# Mutating an antibody Fv against MutT

The target is DNA mismatch repair protein MutT from Actinomycetota: MSEQIVLAAGGIIRNNSNEFLVIHRSKYDDWSFPKGKLDHGEELEECALREVHEETGFYCELRDFLGTVAYVDRKGREKKVYYWQMKILDGYFQENSEVDAIDWLHKAQALEILSYSHDRELLTQISST

The starting antibody Fv: VH: EVQLVESGGGVVQPGRSLRLSCAASGFSFRFTQMHWVRQAPGKGLEWVAVITDVGGKTYYADSVKGRFTISRDNSKSTLYLQMNNLRAEDTAVYYCARGRLNTVTFRGIGFGSFDYWGQGTLVTVSS VL: QSVLTQPPSVSAAPGQKVTISCSGSSSNIGSYGVSWYQQLPGTAPKLLIYDNNKRPSGIPDRFSGSKSGTSATLGITGLQTGDEADYYCGTYDSSSSSAVFGGGTKLTVL

Predicted starting complex, target first:
């Protein structure tokens, strides 16, 4: 009847040294940006901040909307991820059931480590400075 | 089934206003970029306006800036075009079009692909 | 005057092949994905090709697209009388912050 697209939101976090936060998931042995699925009744901005906190332990301030990526997920579902720029206000990383490591990388190094072409393609559009 | 149905076209005098509607169904309207594209009789396609899914940002063709306003009501899955100060050259069939889901969209830029179109509604501006 | 340039018409016999060109600039075709639309007489446009060379579901593989530099090409093989239509290219143009179309090409199948 209706098209079904899995909706998700996440954050592109840059520190004062122009490094980008990337996360590692032990289950998939991959590197990506923090993001997750929209909950029922939740706004995209709310989802982005919640998922960043759940995956990284950071409480962030929402900044400019950056854009979207779309791909077919591991379950064959079409997925759309909305990304905002974010600034860390507080918190610290603690390993959790999904994310076992984070790293802060300059754009060039982030492009080398990110596991997925859609993440690298989005980051390419973002200024290194 | 994706459907887009335009309404509100008609015959109006120059200088008057008209409001078009587009009822959408069969997809997650709130999470799509929506467009108006027009076609003057016997002429080609002309993009008119877009409204984005995040922030409701709007962009307009130079030919309509300051006169036309695109808007959306996500609770009704409806797209609108308010057309003020109409001119003879605004005479056209007006199509509602859905922006294609792109692999990457940066700041809502790169909107040139329209995967579903309505049937169109005719606007005639004449004395 | 269209930002993107297409020939006003092309023709060929059933079963043959045609190409339709679309010329632009670095601010549009040179930087952004090209789409192609078929408009049958009296109907709304239909998307044939997106992102230069990709076909939506339901579009037969005898329709193809390509891009080189600031020019794009739609190819149609195995022409059928039902292909007689107007064909438009489209893309984003950064210089005007607008979606833009070519002027259209009328395909006649003789």
């Amino acid at each position: 009847m209706s098209e079904q697209i899995v909706l998700a939101a996440g954050g592109i976090i840059r520190n004062n040294s122009n490094e980008f936060l990337v996360i590692h998931r032990s289950k998939y042995d991959d590197w990506s940006f923090p993001k997750g699925k929209l909950d029922h009744g939740e706004e995209l901005e709310e989802c982005a901040l919640r998922e960043v906190h759940e995956e990284t332990g950071f409480y962030c301030e929402l900044r400019d909307f950056l854009g979207t990526v779309a791909y077919v997920d591991r379950k064959g579902r079409e997925k759309k991820v909305y990304y905002w720029q974010m600034k860390i206000l507080d918190g610290y990383f603690q390993e959790n059931s999904e994310v076992d490591a984070i790293d802060w990388l300059h754009k060039a190094q982030a492009l080398e480590i990110l596991s997925y072409s859609h993440d690298r393609e989005l980051l390419t559009q973002i200024s290194s400075t | 089934e994706v459907q887009l149905v335009e309404s509100g076209g008609g015959v109006v005098q120059p200088g008057r206003s008209l409001r078009l509607s587009c009822a959408a169904s069969g997809f997650s309207f709130r999470f799509t970029q929506m467009h108006w594209v027009r076609q003057a009789p016997g002429k080609g396609l002309e993009w008119v306006a877009v409204i984005t899914d995040v922030g409701g940002k709007t962009y307009y063709a130079d030919s309509v800036k300051g006169r036309f306003t695109i808007s959306r009501d996500n609770s009704k899955s409806t797209l609108y075009l308010q057309m003020n100060n109409l001119r003879a050259e605004d005479t056209a069939v007006y199509y509602c079009a859905r922006g294609r889901l792109n692999t990457v969209t940066f700041r809502g830029i790169g909107f040139g692909s329209f995967d579903y179109w309505g049937q169109g509604t005719l606007v005639t501006v004449s004395s | 005057q269209s930002v993107l340039t297409q020939p006003p018409s092309v023709s060929a016999a059933p079963g043959q092949k045609v190409t339709i060109s679309c010329s632009g600039s670095s601010s549009n075709i040179g930087s952004y994905g090209v789409s192609w639309y078929q408009q049958l007489p009296g109907t709304a446009p239909k998307l044939l090709i997106y992102d230069n060379n990709k076909r939506p579901s339901g579009i037969p593989d005898r329709f193809s697209g390509s891009k080189s530099g600031t020019s794009a090409t739609l190819g149609i093989t195995g022409l059928q009388t039902g292909d007689e239509a107007d064909y438009y290219c489209g893309t984003y143009d950064s210089s005007s912050s607008s979606a833009v179309f070519g002027g259209g090409t009328k395909l006649t199948v003789l």

The site spans target strands that include L66–A70, K80 and Y82, a helix bearing S117–Q125, and nearby residues such as E3 and L44. Heavy CDR-H3 runs along L66–A70 through backbone hydrogen bonds and reaches the helix, while CDR-H1 and CDR-H2 gather around Y82.

All structures and outcomes here come from computation, and no affinity has been measured. Numbering is sequential along each chain, and antibody residues are marked heavy or light. Each variant is compared with the parent, the best design up to that point.

## Heavy V104→H

Heavy V104 in CDR-H3 rests against target E121 and L122. What happens with histidine there?

Predicted affinity decreases sharply. The histidine touches target V69 and leaves both helix residues, which suggests that a larger, more polar ring fits this spot poorly.

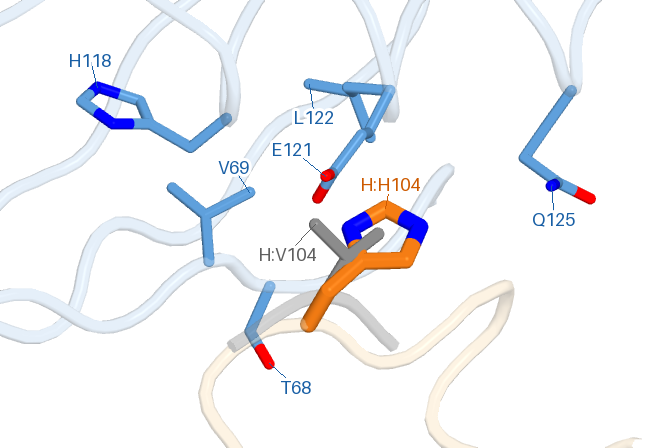
Heavy V104→H near target V69, E121 and L122, with the old side chain gray, the new one orange and target residues blue. These views use one predicted model apiece and draw its polar contacts as dashes; some don't hold up in repeat predictions, and the text doesn't count them.

## Heavy F31→L

Heavy F31 in CDR-H1 nestles among target L7, L44 and Y82, and its backbone hydrogen-bonds to K80 and Y82. Can leucine do the same job?

The variant is predicted to bind far worse, and no reliable pose emerges. Leucine is hydrophobic too, so the patch probably needs the size and flat face of the aromatic ring.

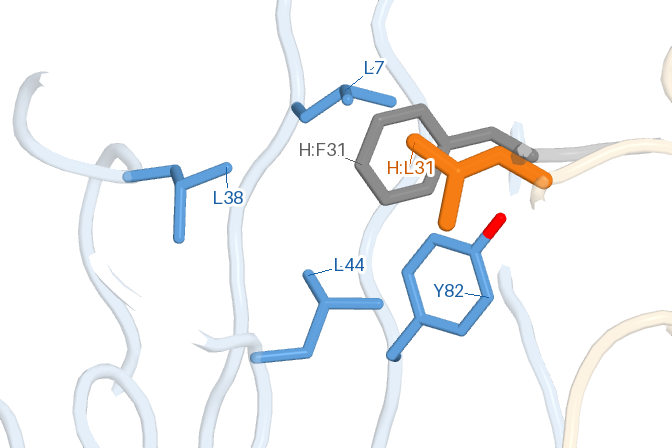
Heavy F31→L with target L7, L38, L44 and Y82.

## Heavy N102→V

Heavy N102 in CDR-H3 only grazes target A70. How does valine compare?

Predicted affinity is about the same, and the parent stays. Valine also just brushes A70, so this side chain seems to contribute little.

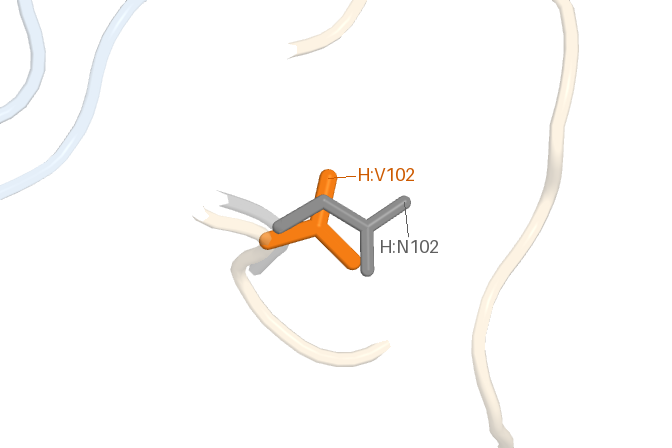
Heavy N102→V, with no target residue near enough to draw.

## Heavy S28→F, F31→R and T105→L

Heavy S28 has no steady target contact, heavy F31 fills the patch by target Y82, and heavy T105 pairs its backbone with target T68. What follows from changing them together?

This variant comes out far behind in the prediction, with no dependable pose. Putting a charge in the hydrophobic patch at heavy 31 is a plausible cause, but the mutations cannot be judged separately.

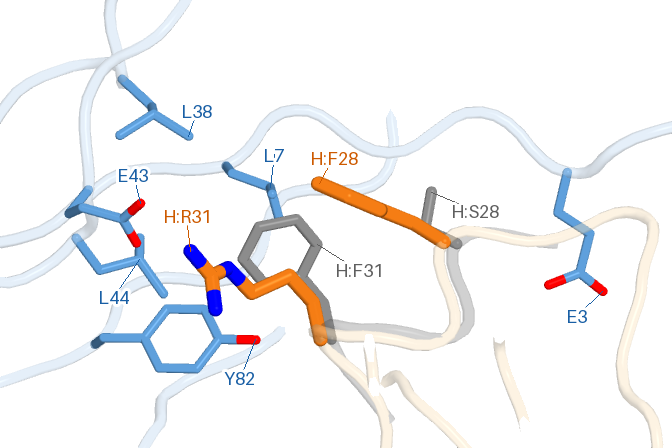
Heavy F31→R and S28→F with target E3, L7, L44 and Y82.

## Heavy S28→V

Heavy S28 in CDR-H1 makes no lasting contact with the target. Does switching it to valine matter?

Predicted affinity falls steeply. Valine makes no steady contact either. Elsewhere, heavy L101 loses target A70 and heavy V104 gains H118, but these changes do not clearly explain the drop.

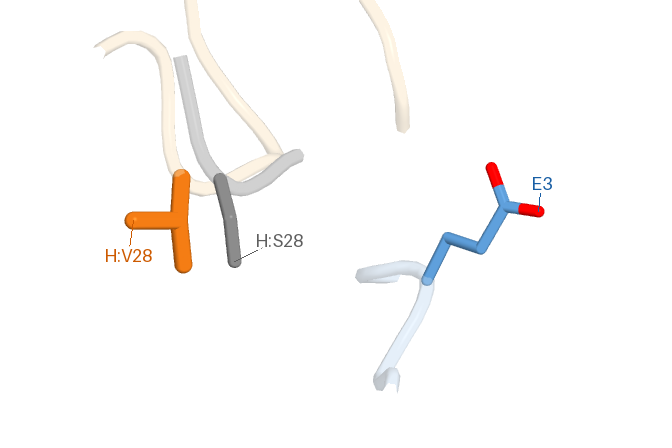
Heavy S28→V with target E3.

## Heavy R100→A, heavy N102→A and light N53→S

Heavy R100 in CDR-H3 and light N53 in CDR-L2 have no steady target contacts, and heavy N102 skims target A70. What do smaller side chains do?

The variant comes out ahead in the prediction and becomes the parent. None of the new residues adds a contact. Heavy T105 gains hydrogen bonds to target T68 and heavy R107 stops packing against L66, but both changes also appear in variants that fare worse. The gain is unexplained and belongs to the group.

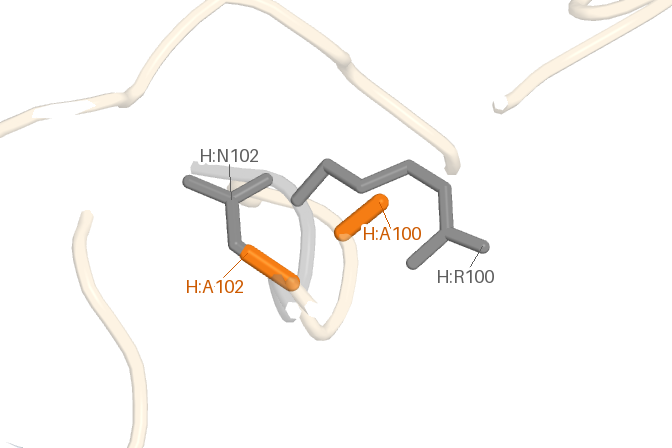
Heavy N102→A and R100→A, with no target residue within drawing range.

## Heavy R107→Y

Heavy R107 in CDR-H3 shares a backbone hydrogen bond with target L66. How does tyrosine fare?

It is predicted to bind worse. The backbone bond survives and the ring lies against target F65, but that packing may not make up for losing a positive charge near the acidic D64.

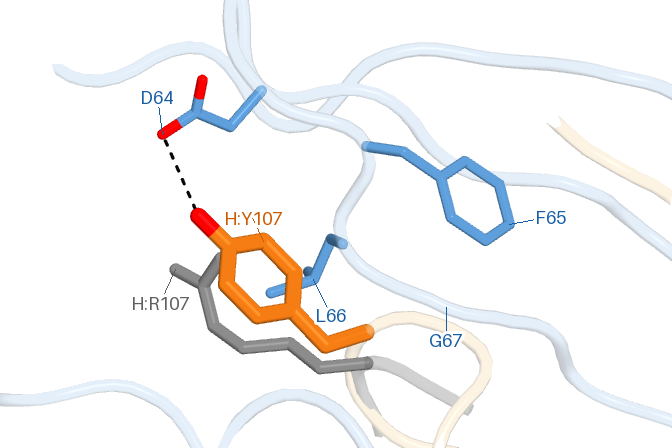
Heavy R107→Y with target D64, F65, L66 and G67.

## Heavy T103→K

Heavy T103 in CDR-H3 holds target A70 through a backbone hydrogen bond. What does lysine change?

Predicted affinity increases, and the mutation is carried forward. Lysine keeps that bond and reaches the target helix, lying along S117, H118 and E121. It also hydrogen-bonds to S117 and forms a salt bridge with E121. Its length and positive charge likely work together.

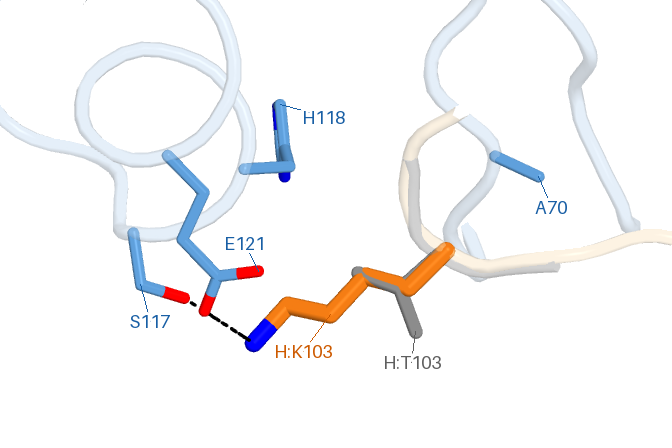
Heavy T103→K with target A70, S117, H118 and E121.

## Heavy G55→E

Heavy G55 in CDR-H2 has no steady contact with the target. What if it becomes glutamate?

The variant is predicted to bind much worse. The antibody adopts a different pose, with no stable contact from the glutamate. Glycine may permit a loop shape that positions heavy D53 and V54 against target Y82.

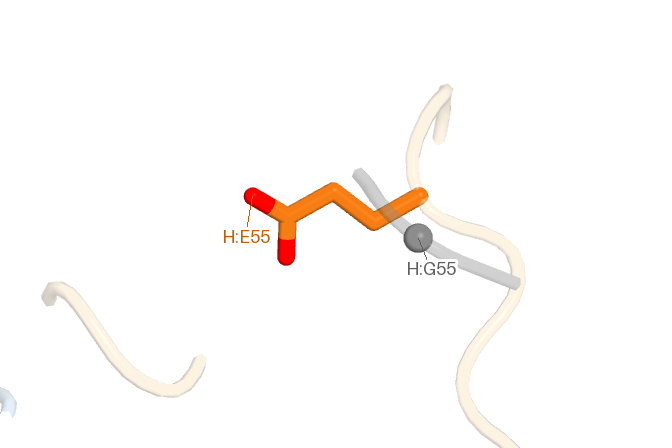
Heavy G55→E, with the old binder laid onto the new pose and no target residue close enough to draw.

## Heavy G56→N

The neighboring heavy G56 also lacks a steady contact. How is asparagine received?

Predicted affinity decreases greatly. Asparagine finds no partner and the pose shifts: heavy D53 stops packing on target Y82, heavy L101 leaves E78, and heavy K103 loses its bond to S117. Again, the loop may depend on glycine's backbone freedom.

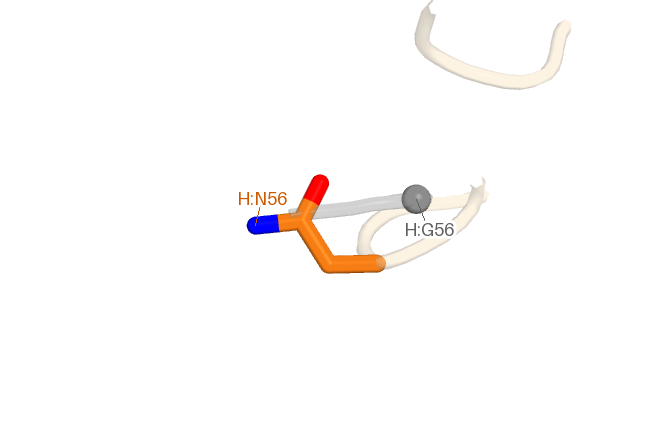
Heavy G56→N, with the old binder overlaid on the new pose and no target residue near enough to show.

## Heavy F31→I, R107→Q and G108→A

In this parent, heavy F31 touches target L7, L38, L44 and Y82. Heavy R107 has a salt bridge to target D64, and heavy G108 has no steady contact. How does the combination do?

It comes out behind in the prediction. Isoleucine keeps target L7 and Y82 and adds I5, but loses L38, L44 and the backbone bond to Y82. Glutamine keeps the backbone bond to L66 without the salt bridge, and alanine touches F65. Heavy R30 also loses its salt bridge to target E43. The losses probably outweigh the new packing, though no single mutation can be blamed.

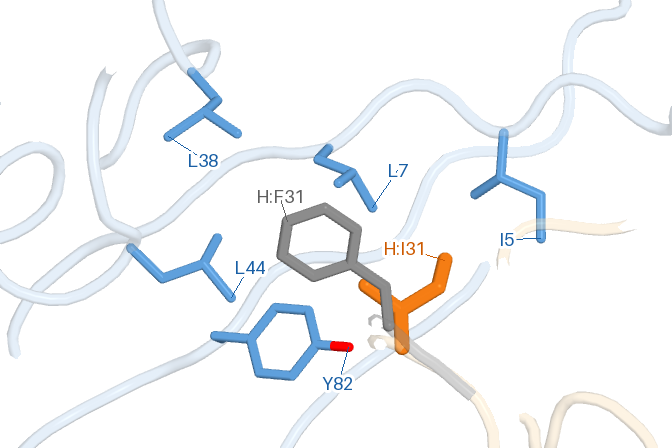
Heavy F31→I with target I5, L7, L38, L44 and Y82.

## Heavy K103→I, V104→S and T105→N

Heavy K103 pairs with target E121, heavy V104 sits against H118, E121 and L122, and heavy T105 hydrogen-bonds to T68. What comes of replacing this stretch?

Predicted affinity drops heavily, and the pose is too uncertain to read. Removing the charge and the hydrophobic packing together may loosen CDR-H3 from the helix, but each mutation's share is unknown.

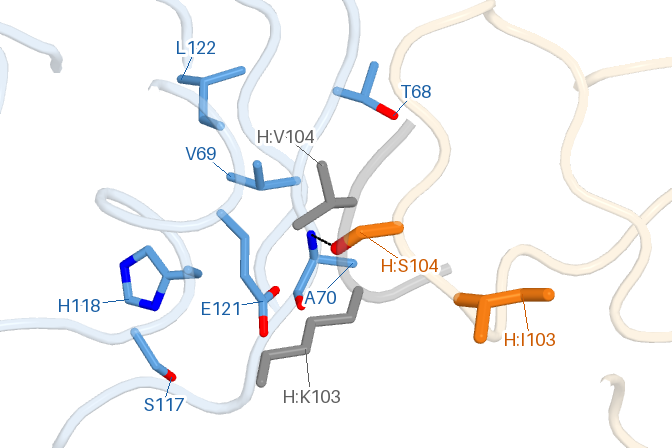
Heavy K103→I and V104→S with target T68, A70, H118, E121 and L122.

## Heavy K103→N

Heavy K103 bonds to the backbone of target A70 and contacts S117, H118 and E121. Can asparagine stand in?

This variant is predicted to bind worse. Only the backbone bond remains, as with the original threonine. A short, neutral side chain apparently cannot engage the helix from here.

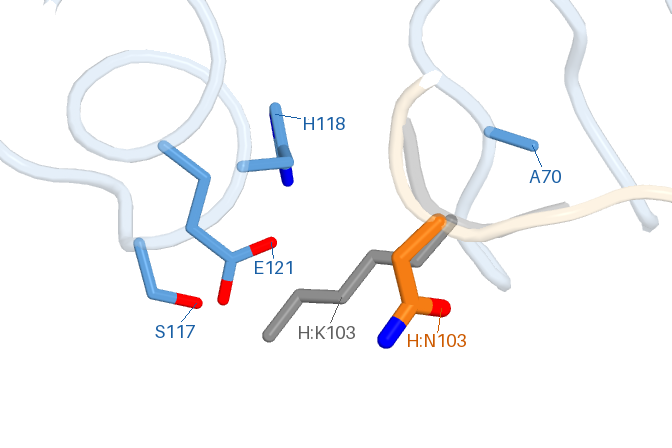
Heavy K103→N with target A70, S117, H118 and E121.

## Heavy G26→T, F31→L and R98→W

Heavy G26 makes a backbone hydrogen bond with target E3, heavy R98 forms a salt bridge to it, and heavy F31 occupies the hydrophobic patch. What is the joint effect?

The prediction puts this variant far behind and yields no trustworthy pose. Heavy F31→L did as much alone in an earlier parent, so the cost, if any, of the mutations beside E3 is unclear.

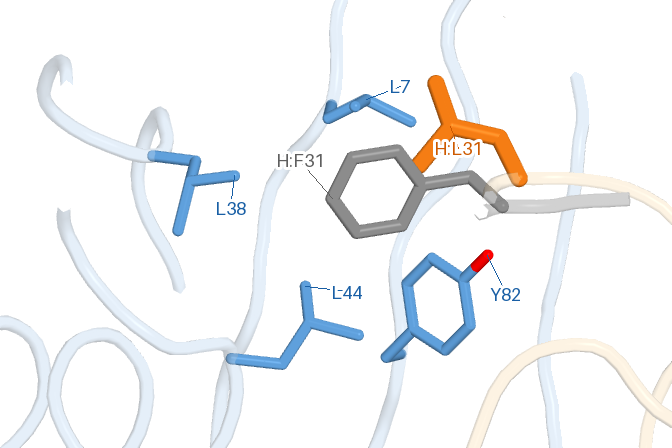
Heavy F31→L with target L7, L38, L44 and Y82, the variant laid onto the earlier design's pose.

## Heavy G110→P

Heavy G110 in CDR-H3 has no steady target contact. What does proline do there?

Predicted affinity increases, making this variant the parent. Proline makes no steady contact itself, but heavy R107 gains a hydrogen bond to the backbone of target F65. The rigid ring may hold the loop in a suitable shape.

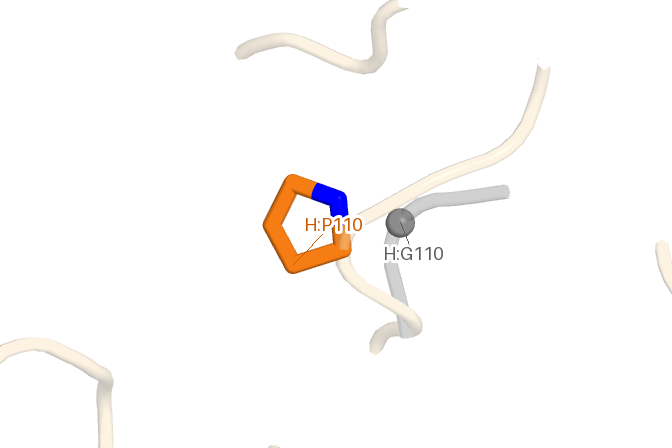
Heavy G110→P, with no target residue close enough to draw.

## Which design is best overall?

It carries heavy R100→A, N102→A, T103→K and G110→P with light N53→S. It is predicted to bind far better than the starting antibody, with a confidently modelled interface.

Its sequence is: VH: EVQLVESGGGVVQPGRSLRLSCAASGFSFRFTQMHWVRQAPGKGLEWVAVITDVGGKTYYADSVKGRFTISRDNSKSTLYLQMNNLRAEDTAVYYCARGALAKVTFRGIPFGSFDYWGQGTLVTVSS VL: QSVLTQPPSVSAAPGQKVTISCSGSSSNIGSYGVSWYQQLPGTAPKLLIYDNSKRPSGIPDRFSGSKSGTSATLGITGLQTGDEADYYCGTYDSSSSSAVFGGGTKLTVL

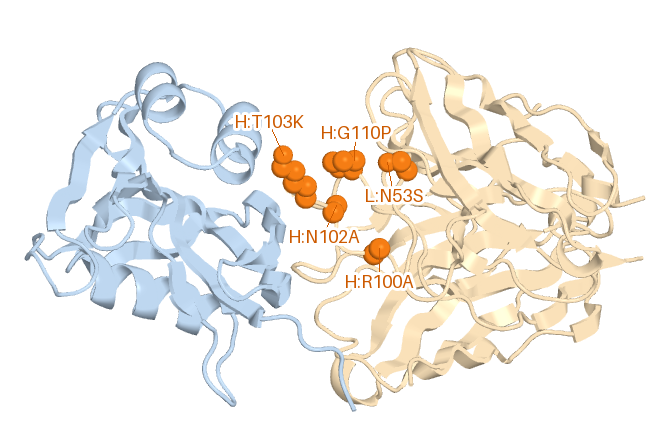
The final complex, with the target pale blue, the binder pale orange and side chains that differ from the start as orange spheres.

## What does this target want from a binder?

The predictions favor a heavy CDR-H3 whose backbone pairs with target L66, T68 and A70. Along it, they favor a long positive side chain at heavy 103 for target E121, a compact hydrophobic one at heavy 104 for L122, and arginine at heavy 107 near D64. Proline at heavy 110 helps, perhaps by stiffening the loop.

They also favor phenylalanine at heavy 31, among target L7, L38, L44 and Y82. Heavy D53, V54, R98, L101 and F106 supply further salt bridges and packing, though none is tested alone.

The predictions argue against leucine at heavy 31, short neutral residues at heavy 103, histidine at heavy 104 and tyrosine at heavy 107. They also favor leaving heavy S28, G55 and G56 in place, since the substitutions tried there are costly even though these residues make no steady contact with the target.